Mutating a nanobody against the sulfurtransferase GlpE

The target is the thiosulfate sulfurtransferase GlpE from an unclassified Ferrovum.

Target sequence: MVLWPEVQSLIGQQNQITPLTATQLINQKHALVFDCRKQEDFNLGHVPQSKRLELDQIEEQLADLKRFISRPVILVPMAGSVPQKAINALKTAGFNDVLILKGGITAWIEASLPIDKSSK

Starting nanobody, numbered sequentially rather than by an antibody scheme: QWQLVESGGGLVQAGGSLRLSCTASGFTFSSYNMGWYRQTAGNEREWVAFILVGGVTFYADSVKGRFTISRDNAKNTVYLQMNSLKPEDTAVYYCATEDVNRPMRQSWGQGTPVTVSS

Modelled complex:
Amino acid sequence: MVLWPEVQSLIGQQNQITPLTATQLINQKHALVFDCRKQEDFNLGHVPQSKRLELDQIEEQLADLKRFISRPVILVPMAGSVPQKAINALKTAGFNDVLILKGGITAWIEASLPIDKSSK
Amino acid sequence: QWQLVESGGGLVQAGGSLRLSCTASGFTFSSYNMGWYRQTAGNEREWVAFILVGGVTFYADSVKGRFTISRDNAKNTVYLQMNSLKPEDTAVYYCATEDVNRPMRQSWGQGTPVTVSS
């Protein structure tokens, strides 16, 4: 589908947030942070308390978190994108506020925010 | 240049209501996330509410259920409807823009003072 440039820009930005907004949602709304990157990249540095998505076990992973479905979810993208399977699984589990960290971990680091290098 | 002008502040008794407005000029308002913040003397500015480009809203726990953020992109205006006001809501209220493509860039207004008396 081809949309007018203005509409395409709005669609591309609708659920994107900055690192500053992400910290406010984490601190004030207890947002959950899921990292869509591969394990190697996650181990080199990630948002503190974030969890890497295990796409082959994502339904089980999210089932343990269903009591938190009212919390915002912040996705750390893989190479600028988020897997559709992750978005679908989150919506099916009942999470309504799914947001994307624009610029991913790079933007987080450029904002001088803390990182965790633990694999766990 | 970008300008944000807050208005609608004033003196109100506890339990009352005010509607703040923030009008933007010099940029394409509909392409930016917008927020309200407030500040009391001697403290850092505290976040109050966000509204994203797509219309999704978030509120600090201290105001949820009492305050409503909204936007009118045709008027380049974001609003904060404040109901059931408490003395603790006394502050200078600021609106701010957020550009997700330039995440360290924010623009702020001069603020509008709100005083809630008991």

All structures here are models, and the effects on binding are estimates that no experiment has tested.

Q: What happens on changing the binder's asparagine 101 to aspartate? This CDR3 residue only grazes the target's Lys102.

A: The mutation is predicted to be neutral, so the starting design remains the incumbent. Asp101 makes no lasting contact, suggesting that an opposite charge nearby is not enough for a salt bridge.

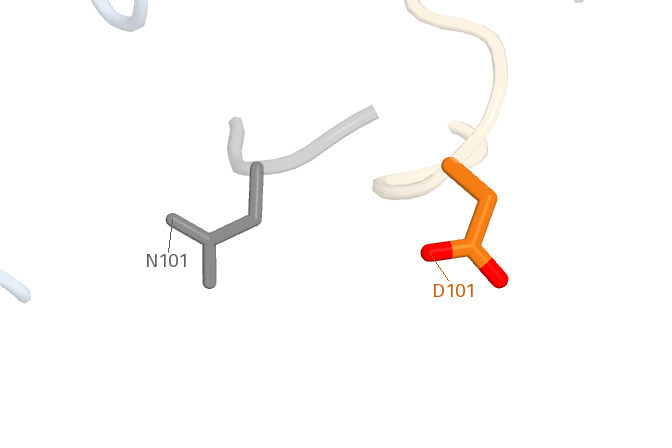
Asparagine 101 to aspartate, with the old binder laid onto the new pose, the old side chain gray, the new one orange, and no target residue (blue elsewhere) close enough to draw. Each close-up shows one of several predicted models, with close polar atoms joined by dashes; only those that persist from model to model count as bonds in the text.

Q: In CDR2, Phe58 rests against the target's Leu25, Pro72, Asp97 and Leu99. How does phenylalanine 58 to leucine fare?

A: Predicted binding is far weaker, and the mutant cannot be placed reliably on the target. Leucine is still hydrophobic, but probably covers this largely nonpolar patch less well than a flat ring.

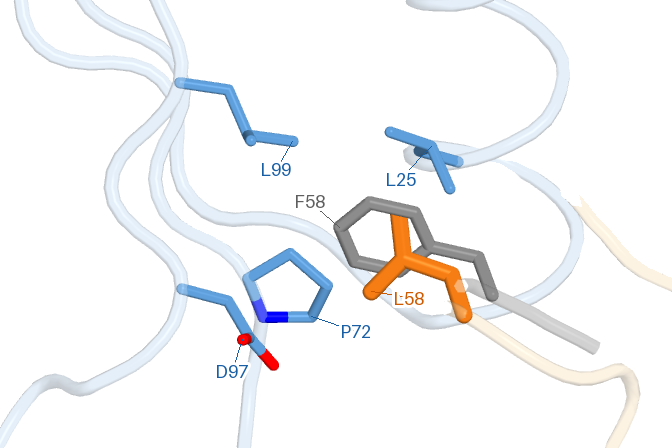
Phenylalanine 58 to leucine, with target Leu25, Pro72, Asp97 and Leu99.

Q: What about valine 56 to lysine with glutamine 106 to tyrosine? Val56 in CDR2 brushes target Asn15 and Asp97, while Gln106 in CDR3 lies against target Leu20.

A: This mutant is predicted to bind better and becomes the incumbent. Lys56 meets the target's Asn15, hydrogen bonds to its Asn96 backbone and forms a salt bridge with its Asp97. Tyr106 stays on Leu20. Binder Met104 adds contacts with target Pro19, Leu20 and Leu113, though binder Trp47 leaves target Gln24. Charge pairing and extra hydrophobic packing may both help, but this pair cannot show which mutation is responsible.

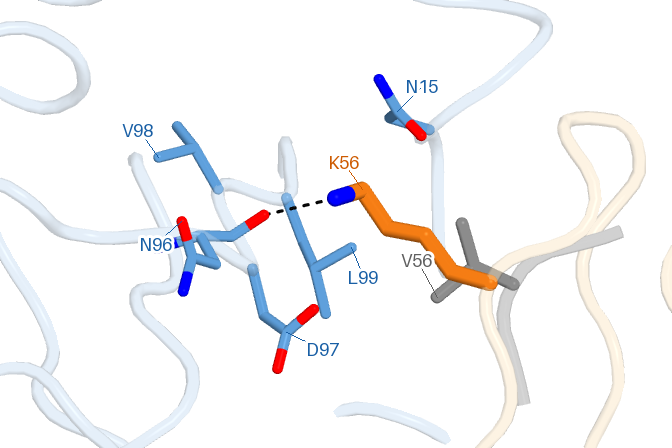
Valine 56 to lysine, with target Asn15, Asn96, Asp97, Val98 and Leu99.

Q: What follows from lysine 56 to arginine plus methionine 104 to glycine? Lys56 has the contacts just described, and Met104 in CDR3 covers target Pro19, Leu20, Ala111 and Leu113.

A: The result is a predicted loss. Arg56 keeps the salt bridge to target Asp97 but not the Asn15 and Asn96 contacts, and binder Gly54 loses a backbone hydrogen bond to target Gln14. Gly104 has no side chain to cover the hydrophobic patch. Either mutation could carry the cost.

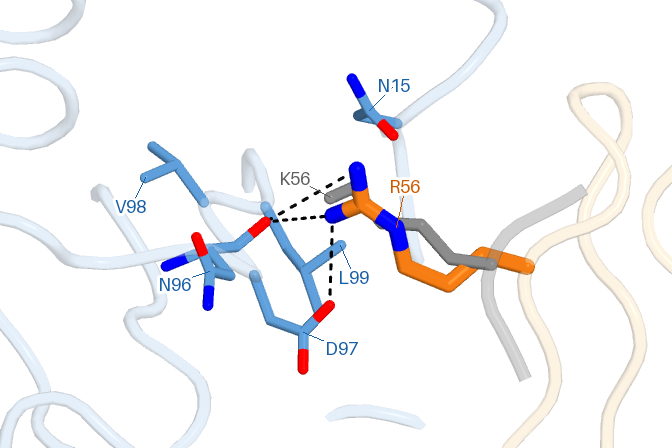
Lysine 56 to arginine, with target Asn15, Asn96, Asp97, Val98 and Leu99.

Q: How does phenylalanine 58 to tyrosine do, adding a hydroxyl to the ring that sits on target Leu25, Pro72, Asp97 and Leu99?

A: It is predicted to bind worse. Tyr58 gains a hydrogen bond to Asp97 but loses Pro72, and binder Met104 slips off target Leu113. Accommodating the hydroxyl may cost more in packing than the bond repays.

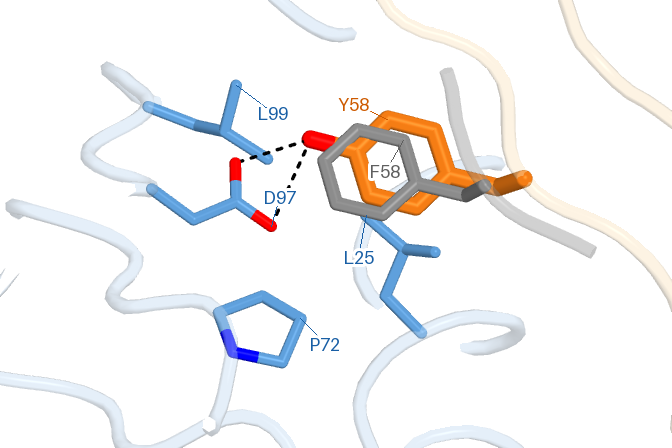
Phenylalanine 58 to tyrosine, with target Leu25, Pro72, Asp97 and Leu99.

Q: Glu98 in CDR3 hydrogen bonds to target Thr18 and Thr21 and leans on the former. What does glutamate 98 to tyrosine do?

A: It is predicted to be strongly deleterious, and no trustworthy pose emerges. A carboxylate can accept hydrogen bonds from both threonines, an arrangement that a bulky phenol is unlikely to reproduce.

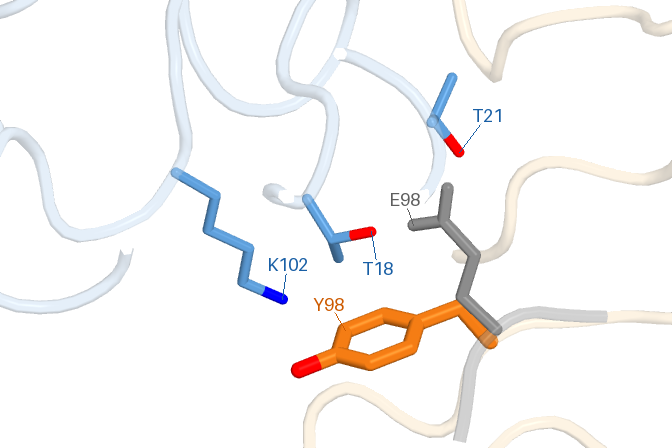
Glutamate 98 to tyrosine, laid onto the earlier design's pose, with target Thr18, Thr21 and Lys102.

Q: What comes of methionine 104 to glycine with tyrosine 106 to methionine? Both old residues touch target Leu20, and Met104 also reaches Pro19, Ala111 and Leu113.

A: The mutant is inferior to the incumbent by the score. Met106 still contacts Leu20, whereas Gly104 holds nothing steadily. The uncovered hydrophobic patch is a plausible cause, though losing the tyrosine may also matter.

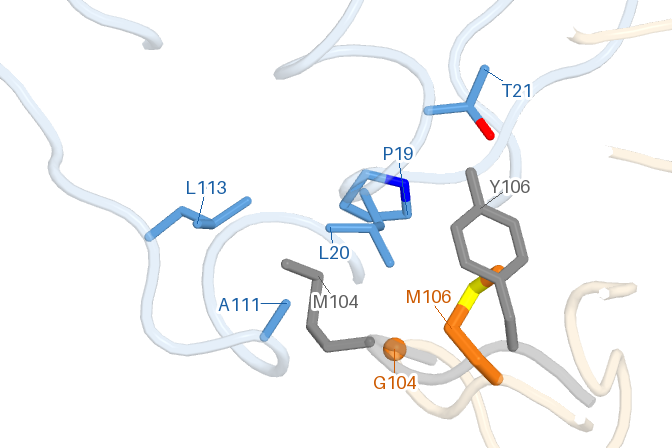
Methionine 104 to glycine and tyrosine 106 to methionine, with target Pro19, Leu20, Thr21, Ala111 and Leu113.

Q: And phenylalanine 58 to tryptophan, which enlarges the ring lying on target Leu25, Pro72, Asp97 and Leu99?

A: This brings a large predicted loss. Trp58 keeps the other partners but misses Leu99. Binder Lys56 also parts from target Asn15, and binder Met104 from target Leu113. With leucine and tyrosine also disfavored, the patch seems to select for phenylalanine's particular size and shape.

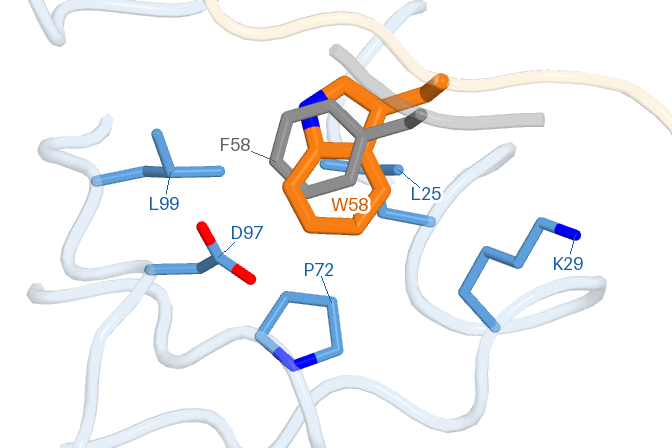
Phenylalanine 58 to tryptophan, with target Leu25, Lys29, Pro72, Asp97 and Leu99.

Q: In CDR2, Gly54 shares a backbone hydrogen bond with target Gln14, and Lys56 engages target Asn15, Asn96 and Asp97. What about glycine 54 to glutamate with lysine 56 to histidine?

A: The pair is predicted to bind much worse. Glu54 now touches Asn15 and bonds to its backbone in place of Gln14's. His56 hydrogen bonds to Asp97, but the salt bridge and Asn96 bond are gone. A shorter, mostly uncharged histidine may replace lysine poorly, and losing glycine may strain the loop.

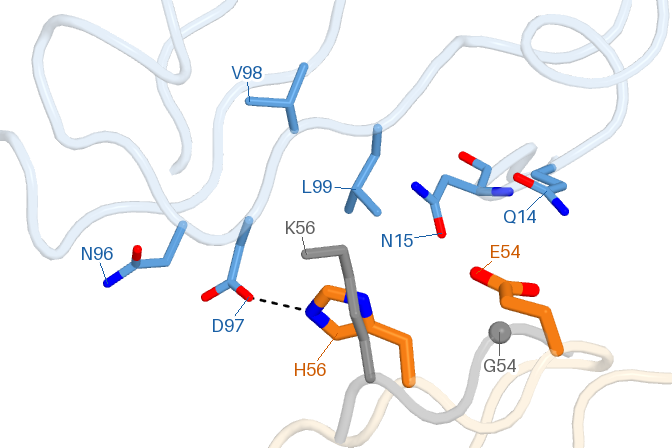
Glycine 54 to glutamate and lysine 56 to histidine, with target Gln14, Asn15, Asn96, Asp97, Val98 and Leu99.

Q: Also in CDR2, Phe50 contacts target Thr21 and Gln24, and Leu52 contacts target Ile17. How does phenylalanine 50 to valine with leucine 52 to phenylalanine turn out?

A: Predicted binding is much weaker, with a pose too uncertain to read contacts from. Valine could leave a gap and the new ring could crowd Ile17, but both ideas are conjecture.

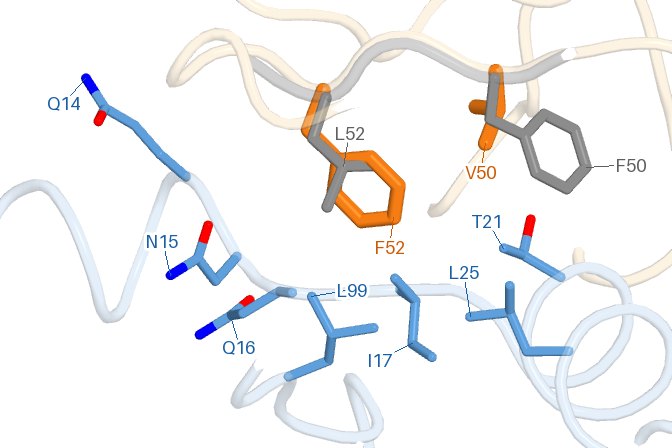
Phenylalanine 50 to valine and leucine 52 to phenylalanine, with target residues including Ile17, Thr21 and Leu25.

Q: What happens with phenylalanine 50 to proline and tyrosine 59 to histidine? Phe50 lies on target Thr21 and Gln24, while Tyr59 in CDR2 hydrogen bonds through its backbone to target Lys29.

A: The combination is predicted to be deleterious. His59 preserves the backbone bond, which needs no particular side chain. Pro50 makes no stable contact, and binder Met104 loses target Leu113. The missing ring at 50 is the likelier cause, although neither mutation is tested alone.

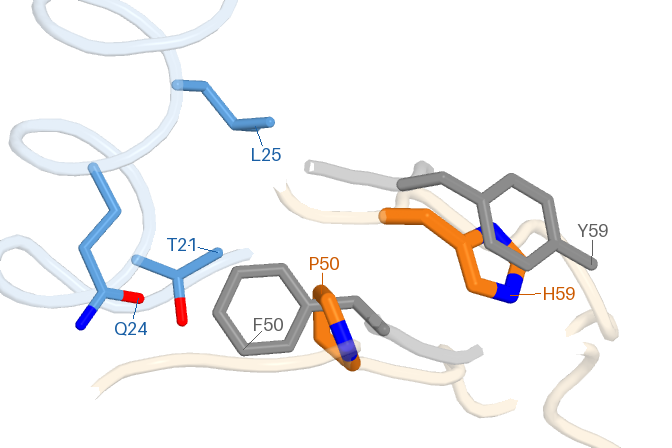
Phenylalanine 50 to proline and tyrosine 59 to histidine, with target Thr21, Gln24 and Leu25.

Q: Arg105 in CDR3 makes only glancing contact with target Leu20. What does arginine 105 to leucine do?

A: It gives a predicted gain, and this mutant becomes the incumbent. Leu105 itself still only skims Leu20, but its neighbors engage more. Binder Glu98 adds a hydrogen bond to the target's Thr18 backbone, while binder Pro103 settles on target Pro19 and bonds backbone to backbone with Leu20. The benefit is probably indirect, through a better-seated loop.

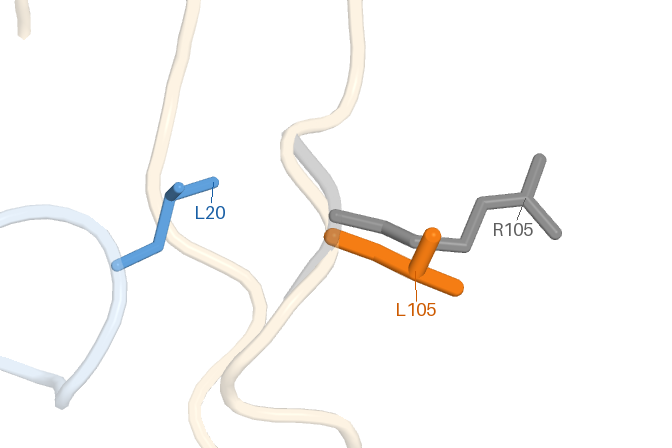
Arginine 105 to leucine, with target Leu20.

Q: How does methionine 104 to glycine fare by itself, with Met104 spanning target Pro19, Leu20, Ala111 and Leu113?

A: It is far inferior to the new incumbent by the score. Gly104 hardly reaches Leu20 and Ala111, and binder Pro103 loses its packing and backbone bond. This isolates the methionine, which appears both to cover the hydrophobic patch and to steady the loop.

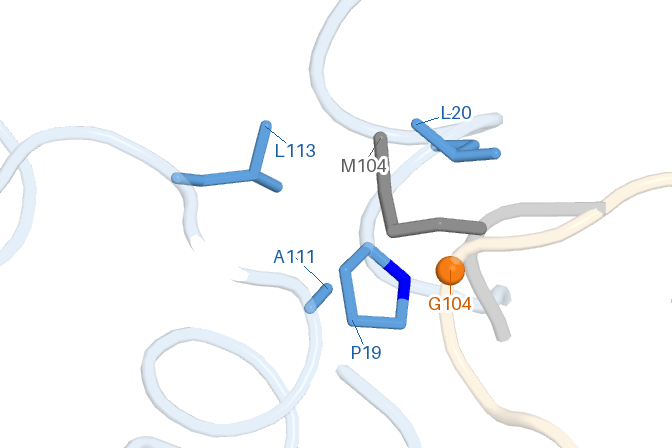
Methionine 104 to glycine, with target Pro19, Leu20, Ala111 and Leu113.

Q: Val100 in CDR3 rests on target Lys102. What is the effect of valine 100 to proline?

A: Predicted binding is essentially unchanged, and the incumbent stays. Pro100 has no persistent partner, so the Lys102 contact probably contributes little.

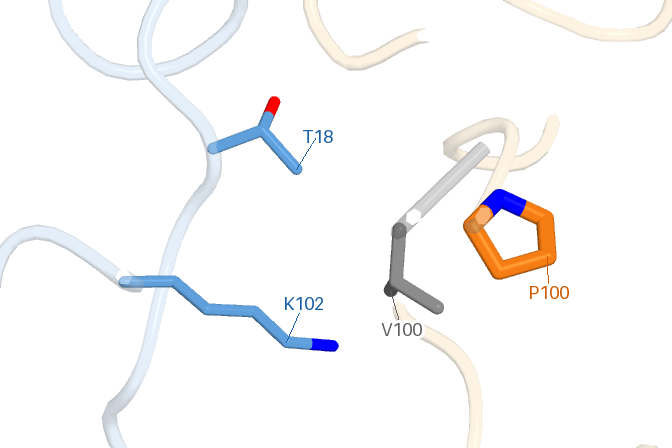
Valine 100 to proline, with target Thr18 and Lys102.

Q: What about valine 53 to histidine with proline 103 to arginine? Val53 in CDR2 touches target Gln14, and Pro103 lies on target Pro19 while bonding to the Leu20 backbone.

A: The predicted loss is large, and the model finds no dependable placement. Proline's rigidity may hold CDR3 in shape for that bond, but the bulkier residue at 53 could also be at fault.

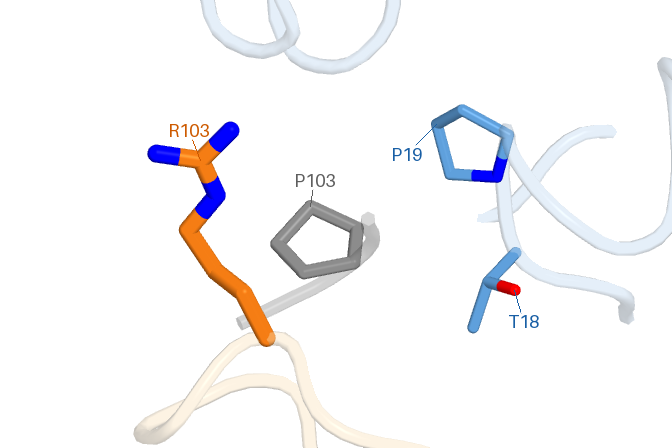
Proline 103 to arginine, laid onto the earlier design's pose, with target Thr18 and Pro19.

Q: Leu105 skims target Leu20, while Tyr106 presses on it and, in this incumbent, hydrogen bonds to target Thr21. What follows from leucine 105 to serine with tyrosine 106 to arginine?

A: The mutant is predicted to bind worse. Ser105 has no steady contact, and Arg106 keeps Leu20 but drops the Thr21 bond. Binder Phe50, Val53 and Pro103 lose target Leu25, Gln14 and Pro19 respectively, suggesting that the more polar pair loosens the wider fit.

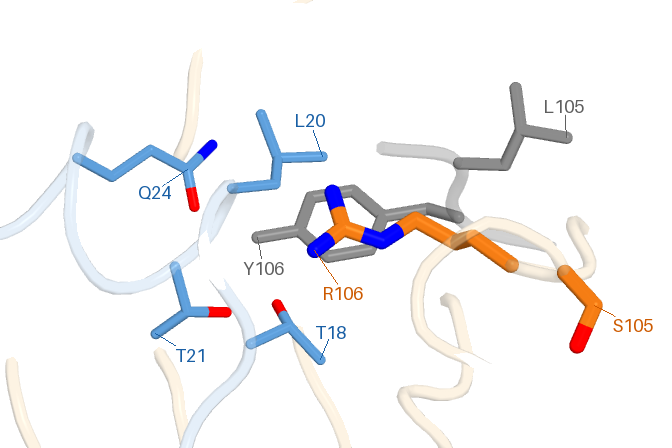
Leucine 105 to serine and tyrosine 106 to arginine, with target Thr18, Leu20, Thr21 and Gln24.

Q: How does glycine 54 to arginine with aspartate 99 to asparagine do? Gly54 now only brushes target Gln14, and Asp99 in CDR3 has no regular target partner.

A: Predicted binding is far weaker, with no reliable pose. The old contacts do not explain this. Both mutants replacing Gly54 fare poorly, hinting at a need for glycine, but each carries a second mutation.

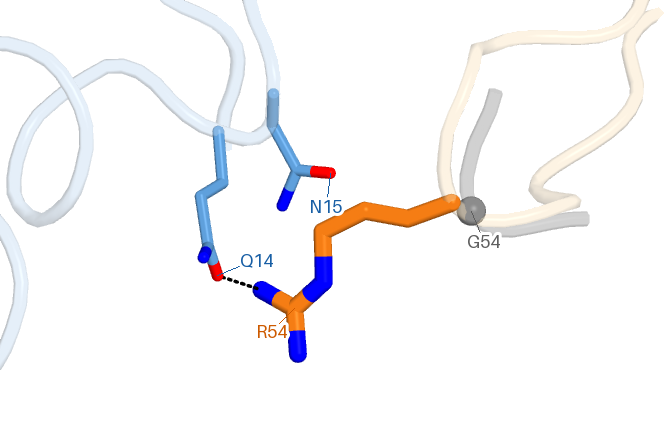
Glycine 54 to arginine, with target Gln14 and Asn15.

Q: What does tyrosine 106 to glutamine do, restoring the starting residue where Tyr106 contacts target Leu20 and Thr21?

A: It is predicted to be strongly deleterious. Gln106 scarcely meets Leu20 and lacks the Thr21 bond. Binder Glu98 and Pro103 lose their bonds to the target backbone, and binder Phe50 leaves target Leu25. In this background tyrosine matters in its own right, probably because it combines a broad ring with a well-placed hydroxyl.

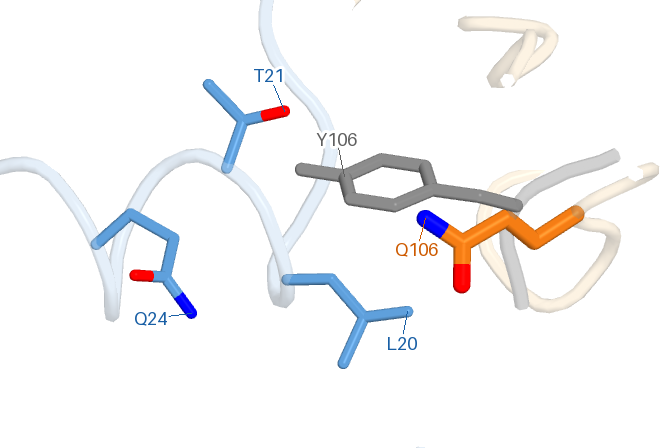
Tyrosine 106 to glutamine, with target Leu20, Thr21 and Gln24.

The best design overall carries valine 56 to lysine, arginine 105 to leucine and glutamine 106 to tyrosine. It is predicted to bind far better than the start, and its interface is modeled with confidence.

Final sequence: QWQLVESGGGLVQAGGSLRLSCTASGFTFSSYNMGWYRQTAGNEREWVAFILVGGKTFYADSVKGRFTISRDNAKNTVYLQMNSLKPEDTAVYYCATEDVNRPMLYSWGQGTPVTVSS

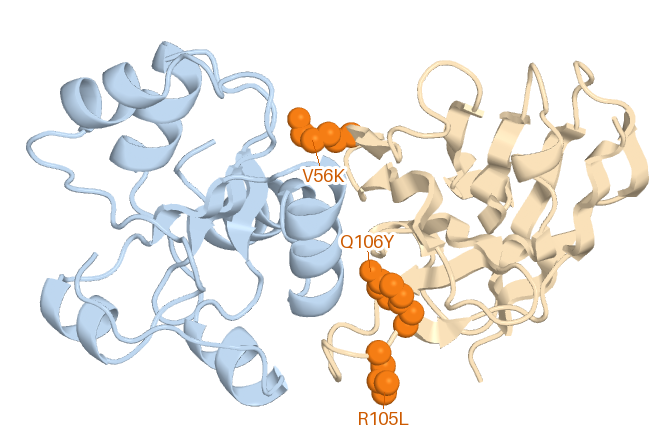
The final complex, with the target pale blue, the binder pale orange and side chains that differ from the start as orange spheres.

In the binder's CDR3, the predictions favor a close fit along the target stretch from Thr18 to Thr21. That means glutamate at 98 for the two threonines, a long hydrophobic side chain such as methionine at 104 for Pro19, Leu20, Ala111 and Leu113, and tyrosine at 106 for Leu20 and Thr21. Leucine at 105, and possibly proline at 103, appears to help seat the loop. Positions 100 and 101 tolerate the changes tried.

In CDR2, the predictions favor phenylalanine at 58 on the target patch around Leu25, Pro72 and Leu99. On the weaker evidence of paired mutations, they also favor phenylalanine at 50, glycine at 54 and a lysine at 56 that reaches target Asn96 and Asp97. The changes to avoid are resizing or hydroxylating the ring at 58, trading the carboxylate at 98 for a bulky ring, removing the side chain at 104 and giving up the tyrosine at 106.